Student: The target is the Co-chaperone DjlA N-terminal domain-containing protein from Pseudomonadota.

Target sequence: MLKTLKDLFDSLLAPAGGTPEAAEHTLQLATAVLLVEVMRADASFHTAERQAVLAALRRVFALDDDEAARLTELATTTAQQATDLFGFTSKLNDRLDMAQKLHMVELMWQVAYADGHLADHERHVLWRVADLLHVPQGAYVNARLRAQQAVGAQGQA

Starting minibinder: SMMELIERFMEDLDEARKEIKEAIREARKARGEEPSEEAEEEIDSLVSRLMKRALMKFIYLLLNQ

A model of the two together, with the target as the first chain:
């Protein structure tokens, strides 16, 4: 059942959940559901591109017919609108200490820099998230530099 | 731990990113669009935004359980 991401996350966080392969697949499915939810809310994707993304997710995560059909259904259901950035960061501030926030910011930079390209608008979004999390600017800059070095080191190998 | 889940999720995101970029490229080609540096930059931007928003939502959901 793919009616909510909550069910998938409950499965991921339940320590007694079956084999390592089943846990890995559950995470892959959760990843696919998240990507579809974000994609359907983004008007920049043409219909053909949406179908191509669905096909790509089926292939990369080896989704079975049932899972793929539910992803397609999710993609065509009326999507929620824009994500409230303040509400998102408020919940993070309530639950993470500063070391966890810095690690999260570093991971976000790693995702942003994975293709070696960083647009100014993308940099501004990440800066705004770090600001709303109350991350000091010096720590934010250091996290960005560490993420850039990590991605660069992977590319050089 | 929560950090291990995030790291594993990022690995899955990176695999999806590569497949999604190729799939969008192929979809545009099938519609008669010619490859170009401008088209590639547009695809990179679109997919990068998708990946960032998915990561932010994943972390939000982990914290909201």
């Amino acid at each position: 059942m793919l009616k909510t991401l909550k069910d998938l996350f409950d499965s991921l966080l339940a320590p007694a959940g079956g084999t390592p392969e089943a846990a890995e697949h559950t995470l892959q499915l959760a990843t696919a559901v998240l990507l579809v939810e974000v994609m359907r809310a983004d008007a920049s994707f043409h219909t053909a591109e949406r179908q191509a993304v669905l096909a790509a997710l089926r292939r990369v995560f080896a989704l079975d017919d049932d899972e793929a059909a539910r992803l397609t259904e999710l993609a065509t259901t009326t999507a929620q609108q824009a994500t409230d950035l303040f509400g998102f960061t408020s919940k993070l501030n309530d639950r993470l200490d500063m070391a966890q926030k810095l690690h999260m910011v570093e991971l976000m930079w790693q995702v942003a820099y994975a293709d070696g390209h960083l647009a100014d608008h993308e940099r501004h979004v990440l800066w705004r998230v770090a600001d709303l999390l109350h991350v000091p600017q010096g720590a934010y800059v250091n996290a960005r530099l560490r993420a850039q070095q990590a991605v660069g080191a992977q590319g050089q190998a | 731990s929560m950090m291990e889940l995030i790291e594993r999720f990022m690995e899955d995101l990176d695999e999806a990113r590569k497949e999604i970029k190729e799939a969008i490229r192929e979809a545009r080609k099938a519609r008669g669009e010619e490859p170009s540096e401008e088209a590639e930059e547009e695809i990179d931007s679109l997919v990068s935004r998708l990946m960032k928003r998915a990561l932010m939502k994943f972390i939000y959901l982990l914290l909201n359980q």

Tutor: All structures and binding effects here are computed predictions, with no experimental measurements behind them.

Student: What do Glu15Asp and Arg17Ala do? Binder Glu15 grazes target Val60, and Arg17 rests against target Ala114.

Tutor: They are predicted to be harmless, and the starting design remains the parent sequence. Asp15 still grazes Val60, Ala17 has no stable contact, and the binder shifts. New contacts elsewhere may offset those lost.

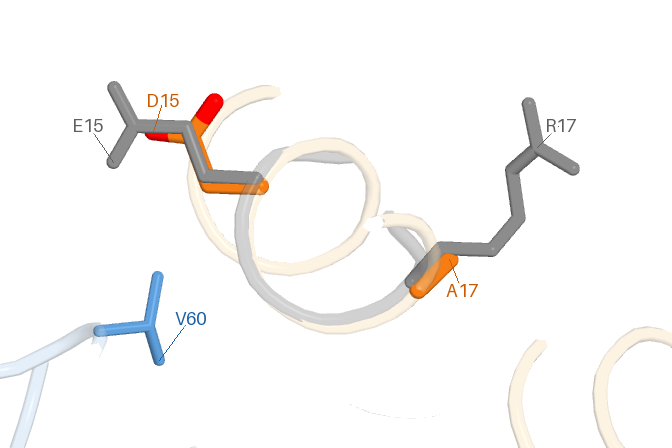
Arg17Ala and Glu15Asp near target Val60, with the old binder laid onto the new pose (old side chains gray, new orange, target residues blue). In every panel, a dashed line is a polar contact in that particular model; the text follows the consensus of the predictions, so the two can differ.

Student: And Ile24Arg with Ala54Leu? Ile24 lies against target Phe45, Glu49 and Val53, and Ala54 against target Leu35.

Tutor: Computed binding goes down sharply, so both are dropped. No reliable pose emerges. Leucine may be too large for alanine's space, or arginine may bring charge into a partly nonpolar patch.

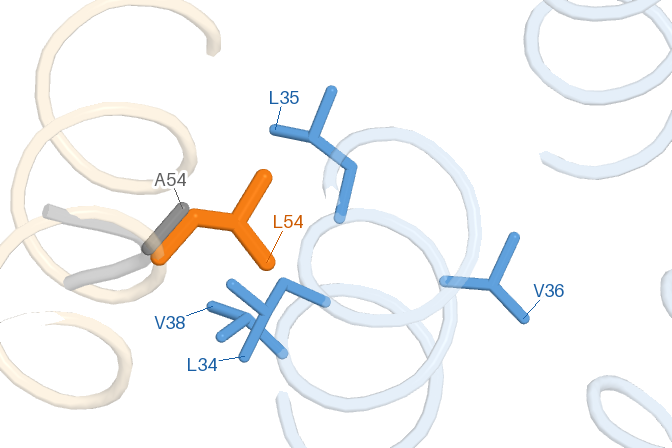
Ala54Leu, laid onto the earlier design's pose, beside target Leu34, Leu35 and Val38.

Student: What about Arg8His and Tyr60Ile? Arg8 touches target Leu27, while Tyr60 meets target Phe88 and Lys91.

Tutor: The candidate is level by the score, so the parent sequence stays. His8 only brushes Leu27, and Ile60 only brushes Phe88, suggesting that neither original contact is essential.

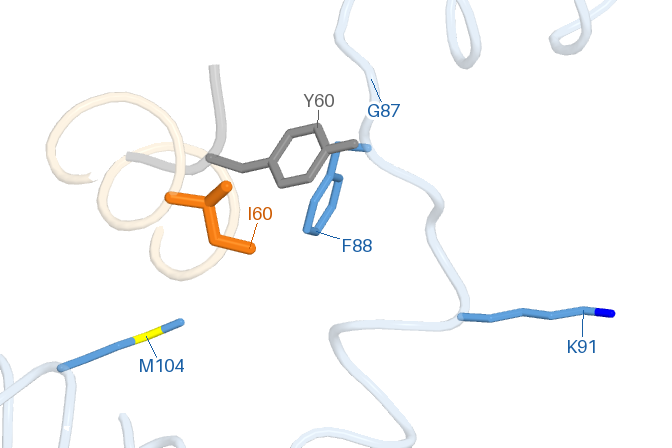
Tyr60Ile near target Phe88 and Lys91.

Student: Take Glu19Gln with Arg53Val. Glu19 touches target Ala56 and Val60 and forms a salt bridge with target Arg59. Arg53 touches target Val38 and bridges to target Asp42.

Tutor: Little change in affinity is expected, and neither is kept. Gln19 retains Val60 and Val53 retains Val38, but both bridges vanish. Charge pairs often contribute little when water competes for them, which may apply here.

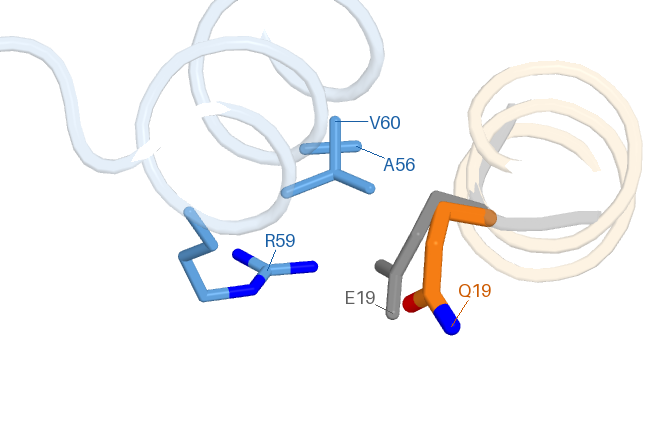
Glu19Gln near target Ala56, Arg59 and Val60, with the old binder laid onto the new pose.

Student: How do Met10Val and Asp12Asn fare? Met10 contacts target Leu107 and Val111, and Asp12 contacts target Thr31 and Phe61.

Tutor: Computed binding goes up, and this becomes the parent sequence. Val10 keeps Val111. Asn12 keeps both neighbors, adds target Gln28 and hydrogen-bonds to Thr31. A neutral amide probably costs less to bury beside phenylalanine than a charge does, though either edit could supply the gain.

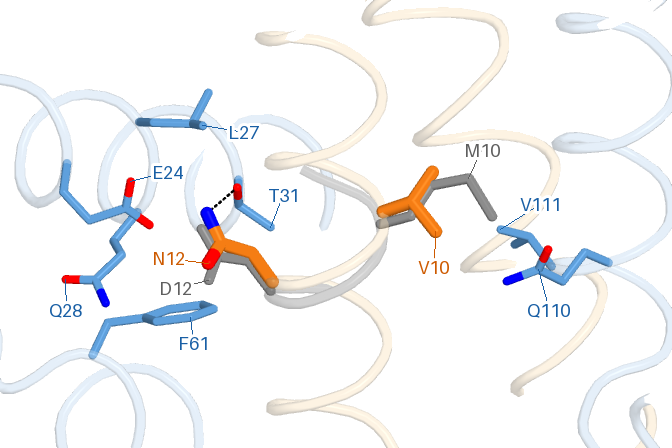
Asp12Asn and Met10Val with target Gln28, Thr31, Phe61 and Val111.

Student: And Ser48Gly with Leu63Pro? Ser48 hydrogen-bonds to the target backbone at Ala112 and His117. Leu63 touches target Lys91, Leu92 and Arg95, with a backbone hydrogen bond to Arg95.

Tutor: The pair is predicted to be harmless but is not adopted. Gly48 makes only faint contacts. Pro63 keeps the backbone bond and now meets target Leu13. Proline is perhaps tolerated because the helix is ending there.

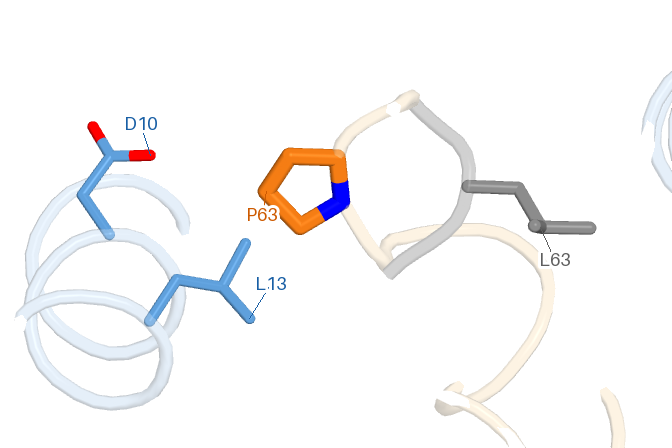
Leu63Pro near target Asp10 and Leu13, with the old binder laid onto the new pose.

Student: What happens with Glu7Tyr and Met56Ser? Glu7 hydrogen-bonds to target His103, and Met56 sits against target Phe88 and Met108.

Tutor: They are expected to reduce affinity and are discarded. Neither new residue holds a contact, and binder Met3 and Ile6 lose target Met104. Serine likely leaves a nonpolar space unfilled, but the lost hydrogen bond may also matter.

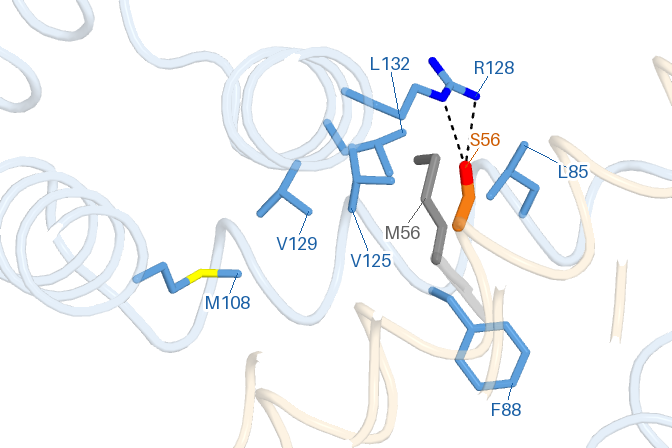
Met56Ser near target Phe88 and Met108.

Student: Consider Leu50Val and Arg53Asn. Leu50 touches target Leu35, Val38, Met39 and Phe45. Arg53 touches target Val38 and pairs with target Asp42 and Glu122.

Tutor: This candidate is superior by the score and becomes the parent sequence. Val50 gives up only Leu35, while Asn53 keeps Val38 without the salt bridges. Binder Ala54 gains target Leu34, and binder Lys57 gains packing against target Glu37. Smaller side chains may let the helix settle better, though the edits cannot be credited separately.

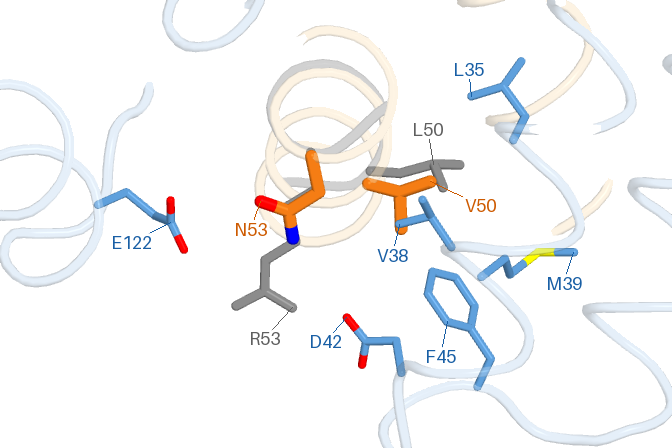
Leu50Val and Arg53Asn with target Val38, Met39, Asp42 and Phe45.

Student: What of Asn12Thr and Ile20Ala? Asn12 touches target Thr31 and Phe61, hydrogen-bonding to the former, and Ile20 touches target Val53 and Leu57.

Tutor: Computed binding holds steady, so the parent sequence stands. Thr12 retains the packing without the hydrogen bond, suggesting that neutrality matters more there. Ala20 hardly reaches Val53, and the contacts don't explain why that is tolerated.

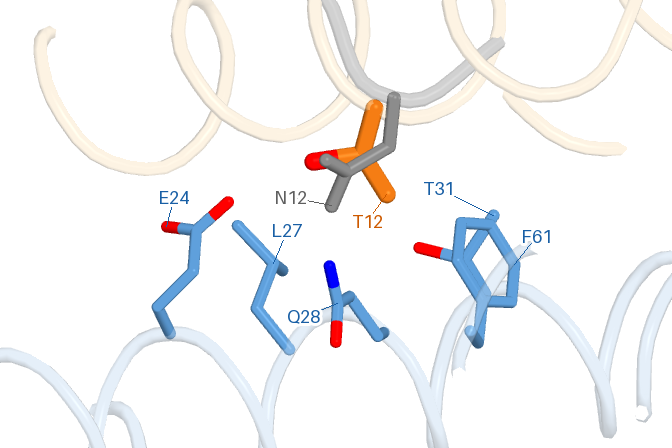
Asn12Thr near target Gln28, Thr31 and Phe61.

Student: And Ser48Thr plus Tyr60Glu? Ser48 touches target Ala112 and hydrogen-bonds to its backbone, while Tyr60 lies against target Thr83, Phe88 and Lys91.

Tutor: These are predicted to be harmful and are left behind. Thr48 touches Ala112 without the bond, and Glu60 keeps only Phe88. Since Gly48 and Ile60 are tolerated in other candidates, lost contacts alone seem insufficient. Crowding by threonine or a charge beside phenylalanine is more plausible.

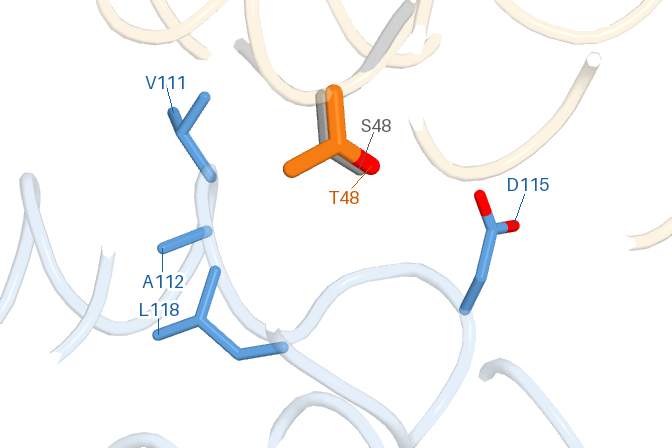
Ser48Thr near target Val111, Ala112 and Asp115.

Student: How about Arg31Lys and Val50Ile? Arg31 touches target His46 and forms a salt bridge with target Glu49. Val50 contacts target Val38, Met39 and Phe45.

Tutor: The candidate ties by the score and is set aside. Lys31 loses the bridge, and Ile50 trades Met39 for target Leu35. That nonpolar patch apparently accepts either branched residue.

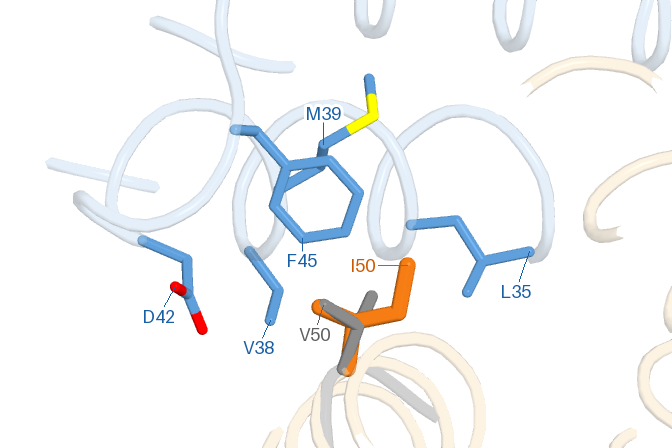
Val50Ile among target Leu35, Val38, Met39 and Phe45.

Student: What do Ile24Ser and Glu41His do? Ile24 contacts target Phe45, Glu49 and Val53, and Glu41 contacts target His117.

Tutor: Predicted affinity barely moves, and neither carries forward. Ser24 swaps its packing for a hydrogen bond to Glu49, perhaps a fair exchange, while His41 still meets His117. Position 24 seems not to require a hydrophobic residue.

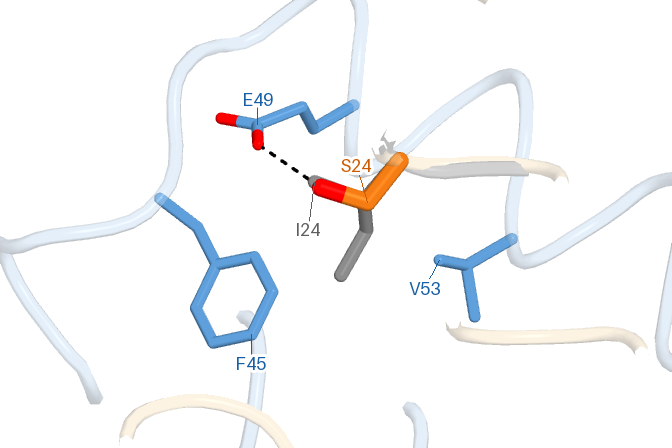
Ile24Ser near target Phe45, Glu49 and Val53.

Student: And Leu13Ala with Asn64Ser? Binder Leu13 touches target Leu35 and Val111, and Asn64 hydrogen-bonds to target Lys91.

Tutor: They are predicted to be harmless, leaving the parent sequence in place. Both new residues only skim the target. Binder Arg8 and Asn12 form new polar links to target Glu24, which may compensate.

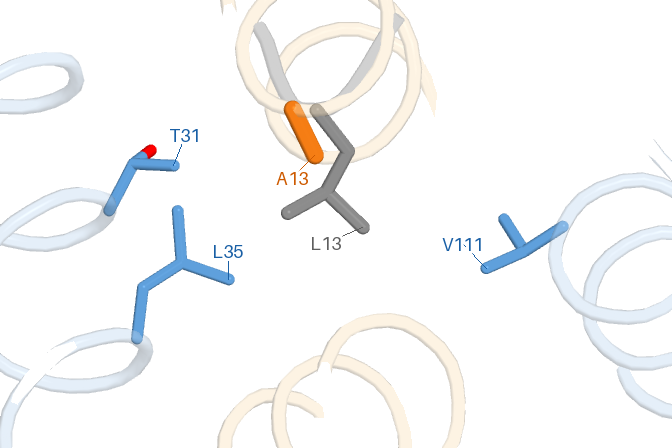
Leu13Ala near target Thr31, Leu35 and Val111.

Student: Take Phe9Tyr and Lys57Gln. Binder Phe9 lies against target Thr31 and Leu34. Lys57 touches target Leu34 and forms a salt bridge with target Glu37.

Tutor: Computed binding is about the same, so neither is retained. Tyr9 keeps both contacts and adds target Leu27, as suits a similar ring. Gln57 loses the bridge, which appears dispensable.

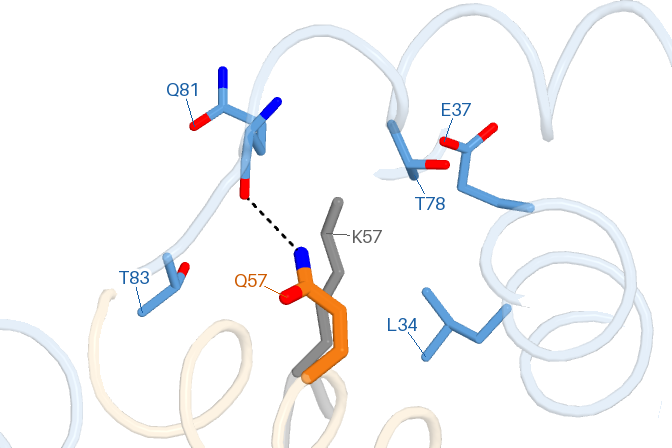
Lys57Gln near target Leu34, Glu37, Gln81 and Thr83.

Student: What about Ile6Trp and Lys21Tyr? Ile6 rests on target Met104, and Lys21 pairs with target Asp115.

Tutor: They are expected to reduce affinity greatly and are rejected. Trp6 still meets Met104, but Tyr21 has no lasting contact. Binder Arg17, Asp44 and Ser48 also lose contacts around target Ala112 to Asp115. Tryptophan's bulk may disturb the fit, or this salt bridge may be important.

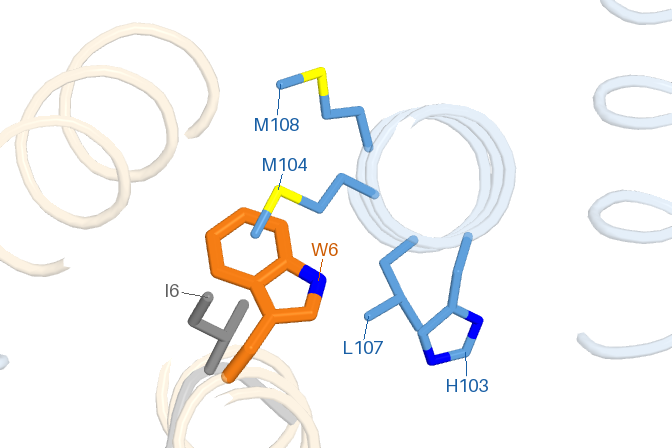
Ile6Trp near target His103, Met104 and Leu107.

Student: And Asp14Glu with Leu55Phe? Asp14 grazes target Gln110 and Gln154, while Leu55 sits against target Leu107, Met108 and Val111.

Tutor: The candidate is inferior by the score, so the parent sequence remains. Glu14 stays marginal. Phe55 adds target Met104, but binder Ser48 and Ala54 lose packing, and Glu19 loses its salt bridge. The larger ring may displace the helix, though Glu14 cannot be excluded.

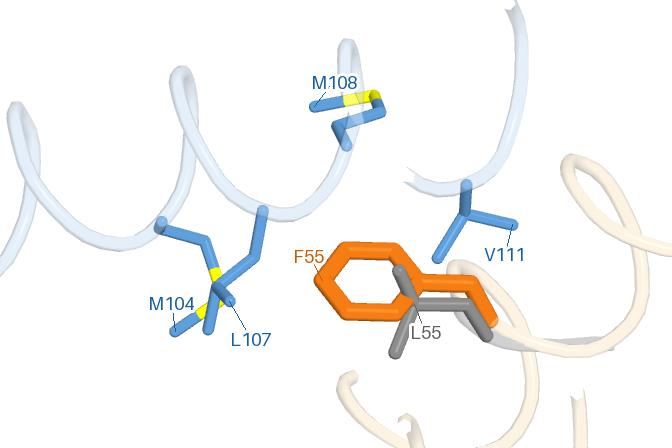
Leu55Phe among target Met104, Leu107, Met108 and Val111.

Student: How do Leu13Ile and Glu15Leu fare? Binder Leu13 contacts target Leu35 and Val111, and Glu15 brushes target Gln28, Val60 and Phe61.

Tutor: Affinity is expected to stay similar, and neither is kept. Ile13 only grazes target Thr31, and Leu15 only grazes Val60. As with Ala13, new polar links from binder Arg8 and Asn12 may make up the loss.

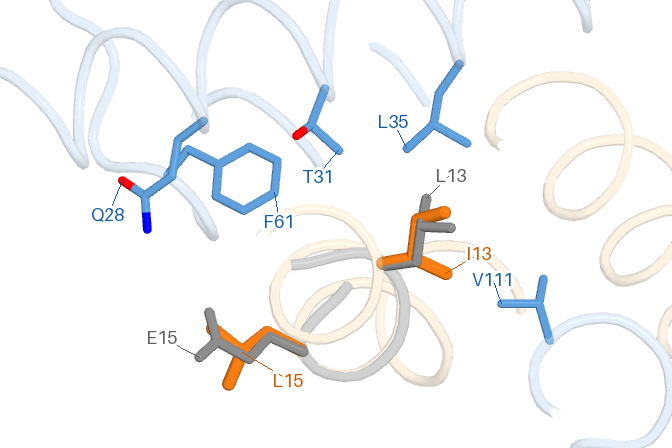
Leu13Ile and Glu15Leu near target Gln28, Thr31, Leu35 and Val111.

Student: Which design is best overall?

Tutor: The one carrying Met10Val, Asp12Asn, Leu50Val and Arg53Asn. It is far superior to the start by the score, with a confidently predicted interface.

Final sequence: SMMELIERFVENLDEARKEIKEAIREARKARGEEPSEEAEEEIDSLVSRVMKNALMKFIYLLLNQ

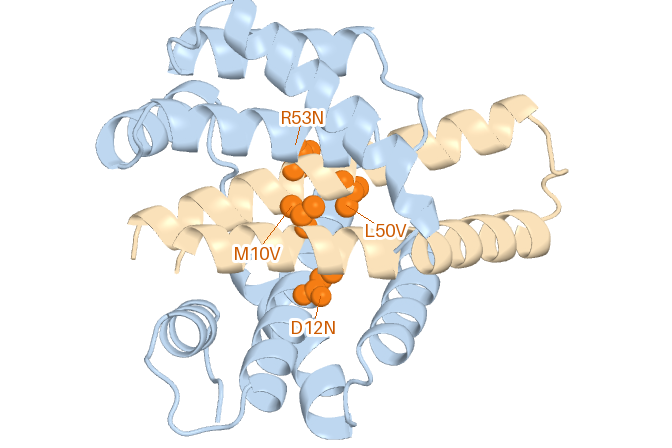
The final complex, with the target pale blue, the binder pale orange and side chains that differ from the start as orange spheres.

Student: What does this target want from a binder?

Tutor: The predictions favor two helices presenting well-fitted nonpolar side chains. Binder Ile6, Val10, Leu55, Met56 and Ile59 cover target Phe88, Met104, Leu107, Met108 and Val111. Binder Phe9 and Phe58 place rings against target Leu34. Valine or isoleucine suits position 50 beside target Val38 and Phe45, and alanine suits position 54 beside target Leu35.

They also favor neutral asparagine or threonine at binder position 12, asparagine at 53 alongside Val50, and a small residue at 48. Several salt bridges look expendable, but binder Lys21's pairing with target Asp115 and Glu7's hydrogen bond to target His103 may be worth preserving.

They disfavor extra bulk at binder positions 6, 54 and 55, serine at 56, arginine at 24, threonine at 48 and glutamate at 60. Each of those edits comes paired with another, so the individual cautions remain inferences.